The starting design was a 119-residue nanobody (VHH) modelled against a winged helix DNA-binding domain-containing protein from the Terrabacteria group. It sat across several target helices and their adjoining loops, using CDR2, CDR3 and part of its framework.

Target sequence: MLEPRFDTVIHAPVRLRICGLLNPVDRLDFSVLRTALDISDATLSKHLKTLINAGYVASTRAASTRRTDARRLTWLSLTANGRHAFDSHILALRIIAGDPGETSSQDHVATERNRTHEPR

Starting nanobody: EVQLVESGGGLVQAGGSLRLFCAASGFTVSDYSMAWLRQAPGKRREWVALITKGGKLAYAKSVKDRFTISRDNAKNTVSLQMNSLKPEDTAIYFCAKLDFSLYFLTASWGQGTQVTVSS

Here is the predicted structure of the unmutated complex.
């Protein structure tokens, strides 16, 4: 069941976008995420640390079949808590914006939301 | 009325090539970051390739050096050239528009195009 809940950890421009990029997928490579956001490594790492400390993002170092250390691969994903917190935050933003869809959605909001329609 | 229509999928032998196309309407592709995602049977969606609105490119490690994302602004299309295809590339491929609106990132995608790679 999804209830609206504003989340100050998620509600920052960069962290909102991080969660949005992670939400449709199981995991995402650090370099892909940085490129999509067009920010520095240091800036991305800082915001990821905030999300990880909140328990919303997990990071894993992917071991390729070869660990020759030519480069490091860091995979990022939303945790179950992070995905729930992000969805709850988005619902809260819809209510603040006056979206009529905020009336007590029972337990079925996720079912109606599972498809990203071409809304524009 | 944003619409994204993927095409160009099909059956191809391993080692072969295929080019996917994404026709966009209702928006200008150069104003947004555009991406290809894919979903194999029984698996979750994964990022494949990304072109930012500034023209920077990023690829999933599994497809790097084999796939190329490009954008044709005159035709308002995005394409994915796929070379050296492997059976594990078998999936439905989706073109996605990334929109960093007030609601953070919203991704819109079409119905997808099936790519099947046989050995």
């Amino acid at each position: 069941m999804l209830e609206p809940r504003f989340d100050t950890v998620i509600h920052a421009p960069v962290r909102l976008r991080i969660c949005g990029l992670l939400n449709p997928v199981d995991r995402l490579d650090f370099s892909v995420l940085r490129t999509a956001l067009d920010i520095s490594d240091a800036t991305l790492s800082k915001h990821l640390k905030t999300l990880i400390n909140a328990g919303y993002v997990a990071s894993t170092r992917a071991a390729s079949t070869r660990r020759t250390d030519a480069r490091r691969l860091t995979w990022l994903s939303l945790t179950a808590n992070g995905r729930h917190a992000f969805d709850s935050h988005i619902l809260a933003l819809r209510i603040i914006a006056g979206d009529p869809g905020e009336t007590s959605s029972q337990d079925h909001v996720a079912t109606e939301r599972n498809r990203t329609h071409e809304p524009r | 009325e944003v619409q994204l229509v993927e095409s160009g999928g099909g059956l191809v032998q391993a080692g072969g090539s295929l080019r996917l196309f994404c026709a966009a309407s209702g928006f200008t592709v150069s104003d947004y970051s555009m991406a290809w995602l894919r979903q194999a049977p029984g698996k979750r969606r994964e990022w494949v390739a990304l072109i930012t609105k500034g023209g920077k490119l990023a690829y999933a490690k599994s497809v790097k050096d084999r796939f190329t994302i490009s954008r044709d602004n005159a035709k308002n299309t995005v394409s994915l050239q796929m070379n050296s295809l492997k059976p594990e590339d078998t999936a439905i491929y989706f073109c996605a528009k990334l929109d960093f609106s007030l609601y953070f990132l919203t991704a819109s995608w079409g119905q997808g195009t099936q790519v099947t790679v046989s050995s």

All structures and outcomes here were computed, and none was measured in an experiment. Numbering is sequential along each chain, and every mutation was made in the binder.

Binder W47, in the framework, lay against target L21, V25 and L28. In CDR2, binder L50, T52 and A58 gathered around target T35, and binder K56 formed a salt bridge with target D38. In CDR3, binder F100, Y103, F104 and L105 covered a largely helical surface that included target L16, R17, L21 and I90.

Given F104G in CDR3, binding was expected to be unaltered. The phenylalanine had rested on target L16, F86 and I90, whereas glycine only grazed target L16 and R17 in a shifted pose. The ring therefore appeared dispensable despite its hydrophobic partners. The starting design remained the incumbent, the best design so far and the parent of the next mutant.

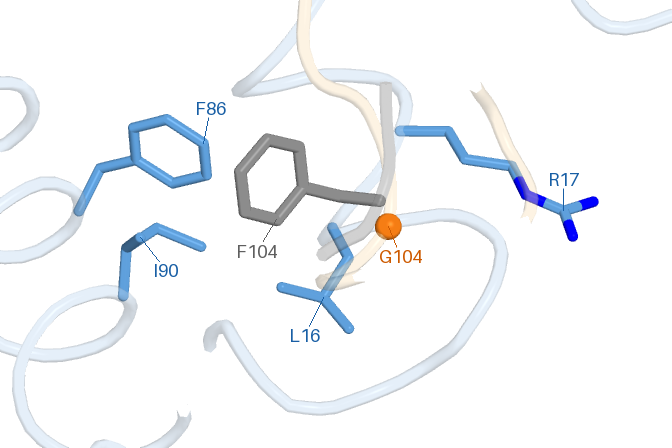
F104G near target L16, R17, F86 and I90, with the old side chain in gray, the new residue in orange and target residues in blue. The close-ups each come from a single predicted structure, whose polar contacts are dashed; some don't hold up in repeat predictions, and the text doesn't count them.

Relative to the incumbent, S33T in CDR1 was predicted to bind about the same. Neither serine nor the slightly larger threonine held a steady contact. The pose moved and binder L50 lost its contact with target T35, at no evident cost.

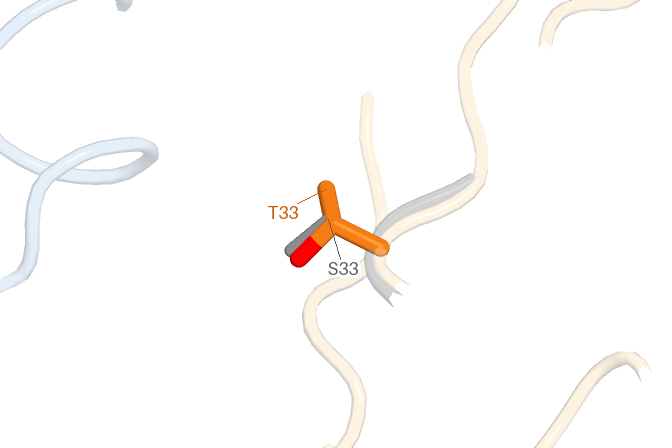
S33T, with no target residue close enough to be drawn.

Against the target, the Y103G/F104G mutant performed on par with the incumbent in the prediction. Binder Y103 had leaned on target L93 and R94. With both CDR3 rings gone, the pose changed and the glycines merely brushed target L16, suggesting that the interface was anchored elsewhere.

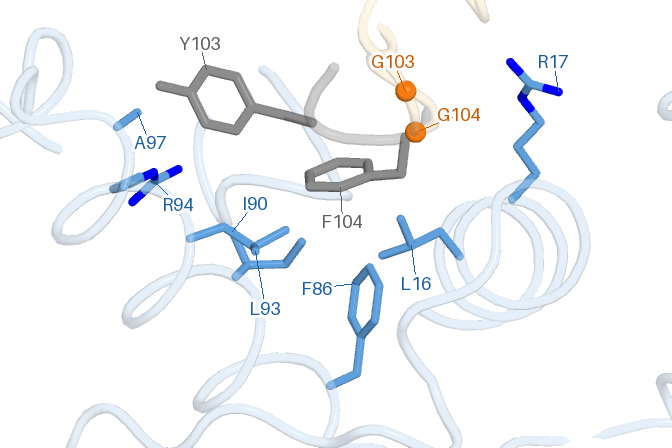
Y103G and F104G near target L16, F86, I90, L93 and R94.

L105N in CDR3 was a probable wash for modelled binding. Leucine had covered target G20 and L21, while the polar asparagine found no lasting partner as the binder repositioned. The contacts did not explain why this loss was tolerated.

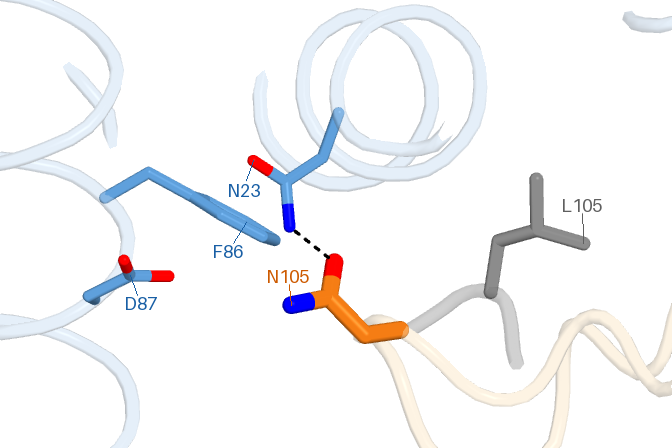
L105N near target N23, F86 and D87, with the old binder laid onto the new pose.

Y103V left the predicted stability of the complex essentially unchanged. The pose shifted, and the shorter valine scarcely reached target L93, where tyrosine had met both target L93 and R94. As with glycine, the position seemed not to need a large side chain.

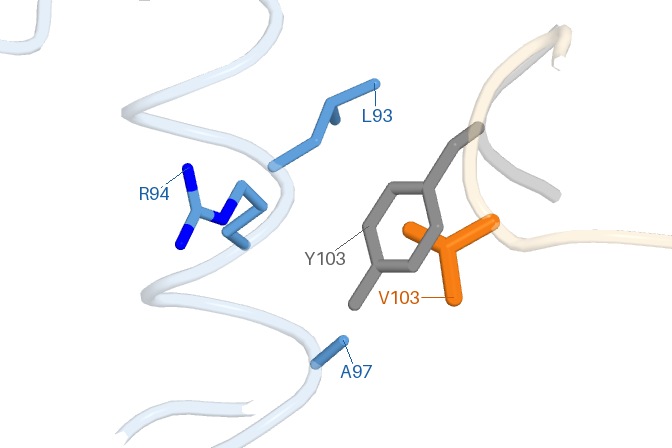
Y103V near target L93, R94 and A97.

Given L50K in CDR2 and L105R in CDR3, the expected binding was greatly diminished. The leucines had lain against target T35 and A36 and target G20 and L21, respectively, but the mutant could not be placed reliably. Burying charges on these uncharged patches was plausibly costly, although neither mutation was tested alone.

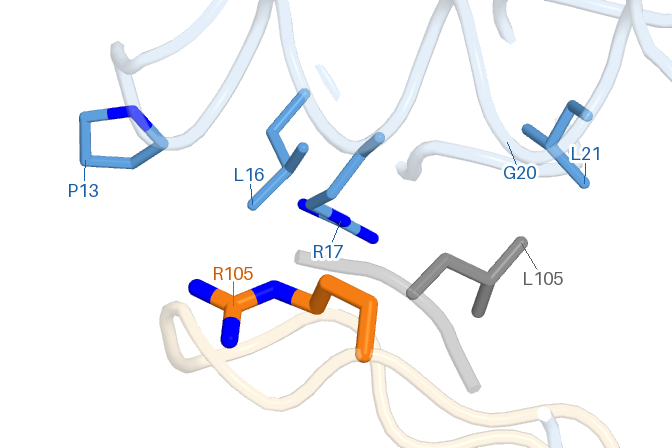
L105R near target P13, L16, R17, G20 and L21.

Relative to the incumbent, A107I in CDR3 was predicted to bind better. Alanine had made no steady contact, and isoleucine just reached target G20 in an altered pose. A helical glycine leaves room for a nonpolar neighbour, which may have helped, though so light a contact hardly explained the gain. The A107I mutant became the incumbent.

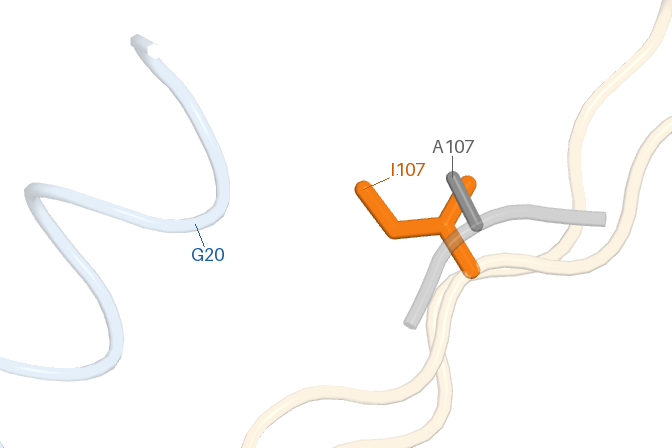
A107I near target G20.

The I107M mutant performed on par with this incumbent in the model. Flexible methionine exchanged the light touch on target G20 for packing against target P24. Binder R45 gained a hydrogen bond to that proline's backbone and binder W47 reached target V32, while binder R44 lost its bond to the backbone of target N23. These changes may have offset one another, and isoleucine was retained.

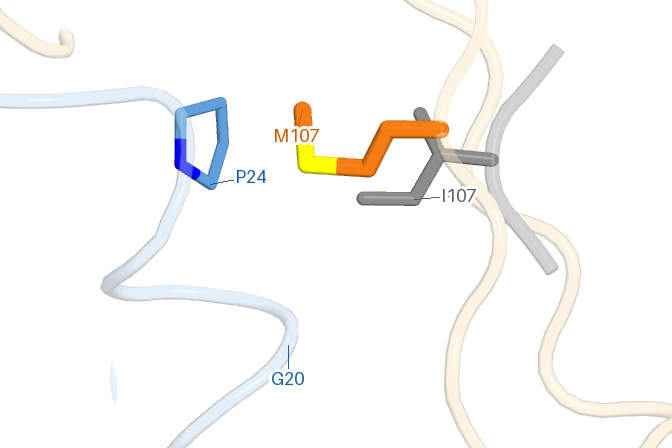
I107M near target G20 and P24.

K56E with I107T was a probable impairment of predicted binding. In a shifted pose, glutamate lost the salt bridge to target D38 and only skimmed target T35, and threonine did not maintain the contact with target G20. Either the charge reversal near an aspartate or the smaller, more polar residue at binder position 107 could have been responsible.

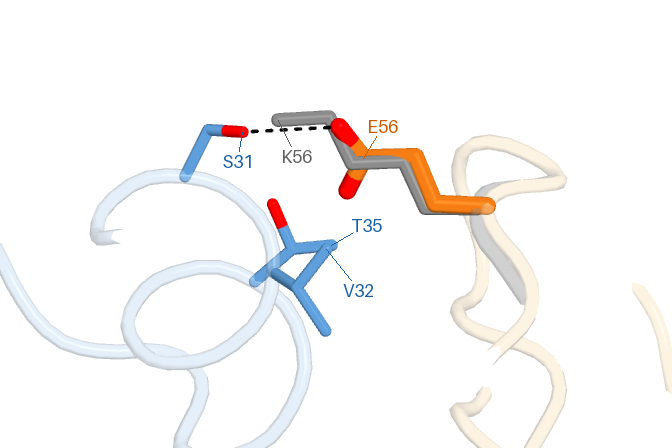
K56E near target S31, V32 and T35, with the old binder laid onto the new pose.

Y103N with F104L left the modelled complex about as stable as before. Binder position 103 moved from a faint contact with target R17 to rest on target P13. Leucine only grazed target L16, where phenylalanine had engaged target L16 and L93, and binder K61 picked up target L73. This stretch of CDR3 again appeared permissive.

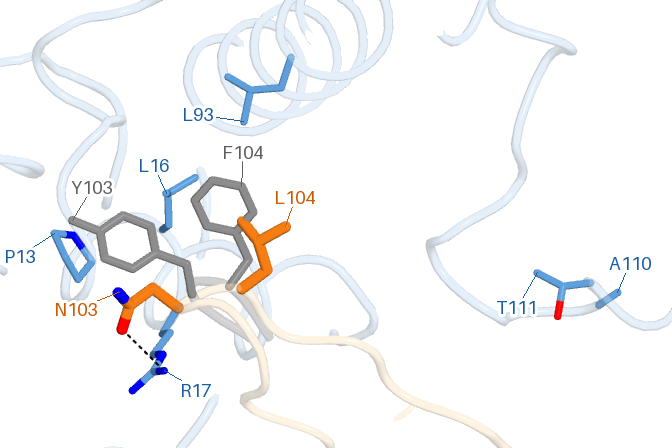
Y103N and F104L near target P13, L16, R17 and L93.

Given Y103D and S108N, both in CDR3, no real change in binding was expected. Aspartate lay loosely beside target P13, L16 and R17 without forming a salt bridge to the arginine, and binder position 108 had no steady partner before or after. The pose moved, and binder R44 lost its hydrogen bond to target N23.

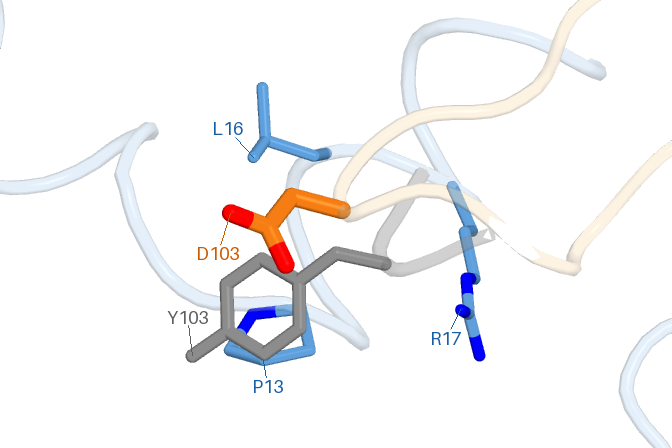
Y103D near target P13, L16 and R17.

Compared with the incumbent, G55D in CDR2 with T106F in CDR3 was predicted to bind similarly. Neither position engaged the target consistently in either design, so the added charge and aromatic ring presumably had little to act on.

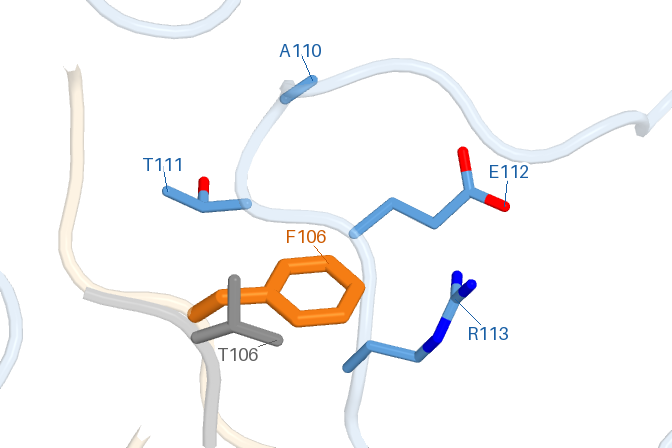
T106F near target A110, T111, E112 and R113.

Against the target, the K56R/F100Y mutant was computed to match the incumbent. Arginine kept the salt bridge to target D38 and added packing and a hydrogen bond to the backbone of target T35. Tyrosine preserved the contacts with target R17 and bonded to the backbone of target A36. Conserving the charge and the ring apparently sufficed, and the extra bonds brought no clear benefit.

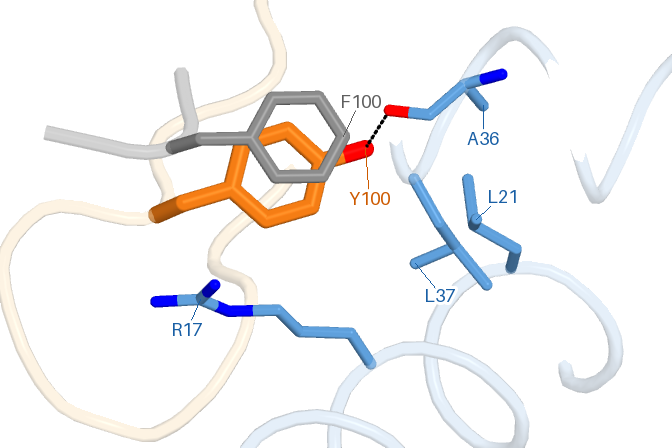
F100Y near target R17, L21, A36 and L37.

F100M with F104R amounted to a probable wash in the prediction. Methionine lay against target R17 and L21 but lacked the earlier backbone hydrogen bond to that arginine. Binder R104 left target L16 and L93 for a glancing contact with target R94. As the pose shifted, binder L102 settled on target P13 and R17, perhaps compensating for contacts lost by binder R44 and L105.

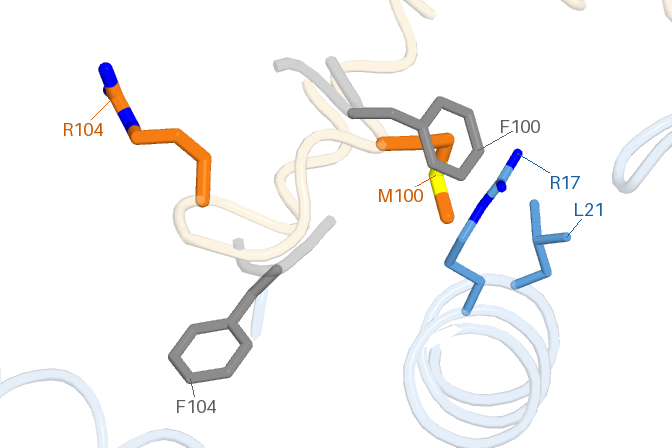
F100M and F104R with target R17 and L21, the old binder laid onto the new pose.

S33T with L50V was predicted to stabilize the complex. Threonine now lightly touched target A36, and valine kept leucine's contacts with target T35 and A36. Binder L98 also gained target L21, and binder F100 gained target L37, suggesting that the shorter valine allowed closer seating. S33T had been neutral in the starting design, but L50V was never tested alone, so the two may have cooperated. Both joined A107I in the incumbent.

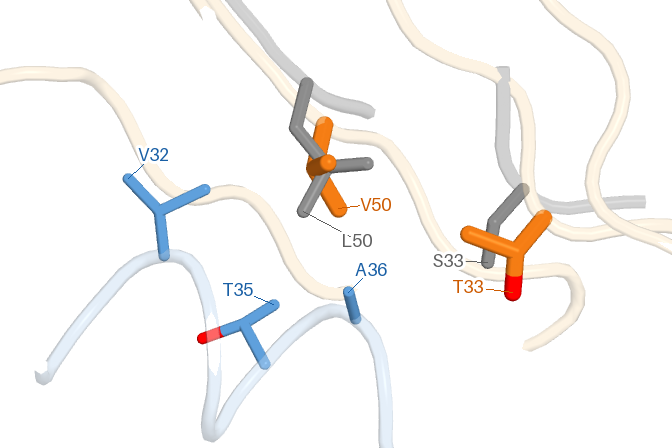
S33T and L50V near target V32, T35 and A36.

Given F100M and I107Y, the model expected diminished binding. Methionine retained the contacts with target R17 and L37 and added target A36. Tyrosine bonded to the backbone of target G20 and rested on target P24, where isoleucine had only brushed target G20 and L21. These richer contacts did not explain the decline. Tyrosine's bulk was a possible cause, since F100M had been tolerated in a different combination, but it was not isolated.

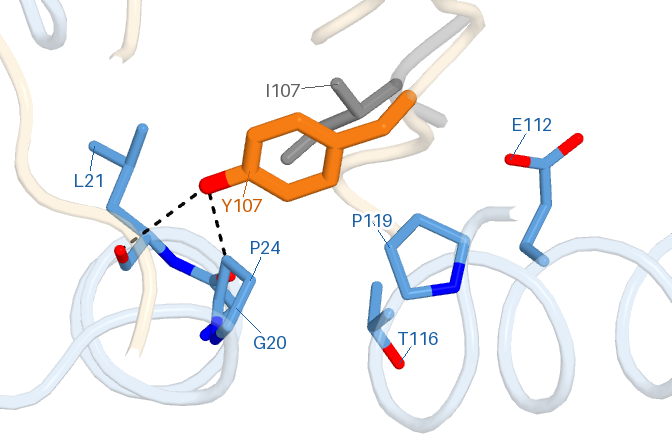
I107Y near target G20, L21 and P24.

Relative to the updated incumbent, F104G was again predicted to bind about the same. Glycine gave up packing on target P13 and L16 but kept a hydrogen bond to target R17, made through the binder backbone and needing no side chain. The pose shifted, and binder V50 lost target T35.

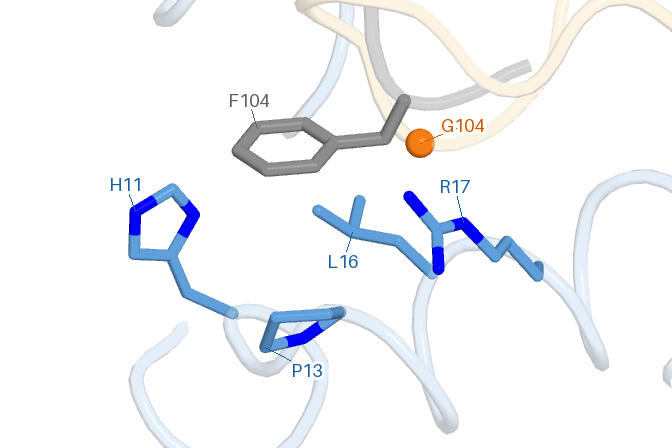
F104G near target H11, P13, L16 and R17.

The T52S/F100G mutant performed worse than the incumbent in the model. Serine, lacking threonine's methyl group, loosened the CDR2 contact with target T35, and glycine lost target R17 and L37 altogether. The binder repositioned and made some new contacts, but its F104 left target L16 and its L105 left target G20. Losing the bulk of binder F100 was a plausible cause, though T52S may have contributed.

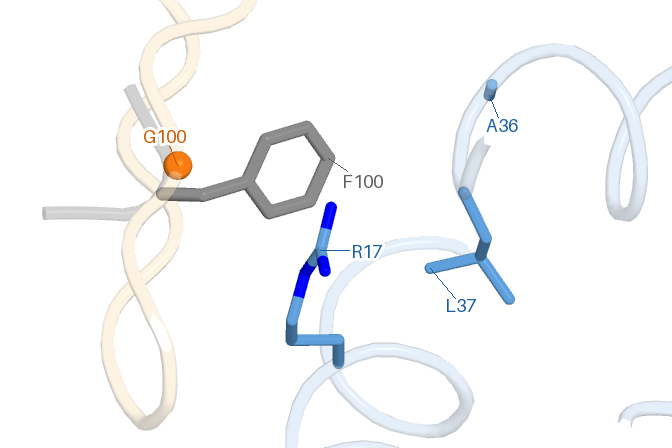
F100G near target R17, A36 and L37.

L57Y in CDR2 with S108T in CDR3 was a probable improvement in predicted binding. Tyrosine, like leucine, only skimmed target T35, and threonine lost serine's faint contact with target N114. Binder F100 gained target A36, hinting at an indirect effect, but the mutated residues' own contacts did not account for the result. Both mutations were carried forward.

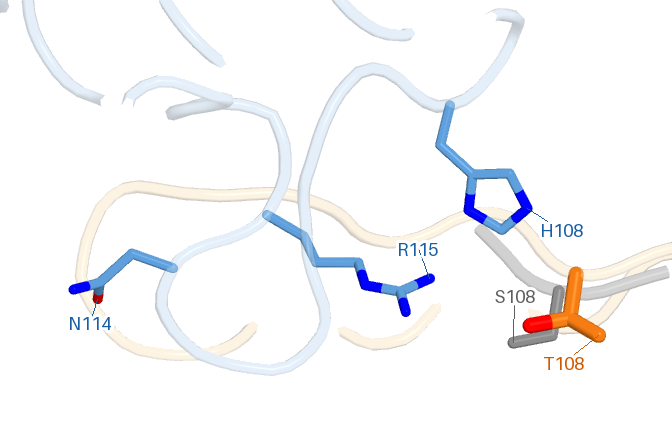
S108T near target H108, N114 and R115.

The best design overall carried S33T, L50V, L57Y, A107I and S108T. It was predicted to bind far better than the starting design, and its interface was modelled with confidence.

Final nanobody: EVQLVESGGGLVQAGGSLRLFCAASGFTVSDYTMAWLRQAPGKRREWVAVITKGGKYAYAKSVKDRFTISRDNAKNTVSLQMNSLKPEDTAIYFCAKLDFSLYFLTITWGQGTQVTVSS

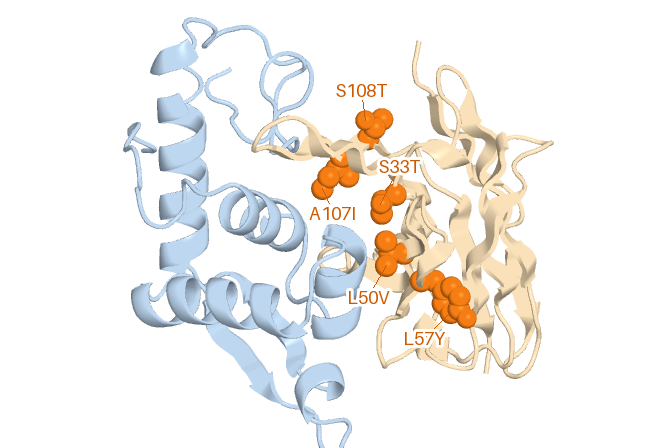
The final complex, with the target in pale blue, the binder in pale orange and side chains that differ from the start as orange spheres.

The predictions favored nonpolar cover of the target surface around G20, L21, V32, T35, A36 and L37. Binder W47, L98 and L105 converged on target L21, while compact binder V50, T52 and A58 surrounded target T35. A large side chain suited binder position 100, where tyrosine and, in one combination, methionine could replace phenylalanine. Isoleucine or methionine suited binder position 107. Binder T33, Y57 and T108 belonged to favored pairs, but their individual roles remained unresolved.

Around this core, the favored design placed positive charges opposite target aspartates, pairing binder R44, K56 and K61 with target D26, D38 and D29, respectively. Only binder position 56 was varied, and arginine also served there. The roles of the framework residues were inferred from contacts alone. Binder positions 103 and 104 accepted widely different side chains, and extra contacts did not by themselves improve predicted binding. The changes to avoid, each seen only in a double mutant, were positive charges at binder positions 50 and 105, an acid at 56 with threonine at 107, methionine at 100 with tyrosine at 107, and trimming 52 and 100 together.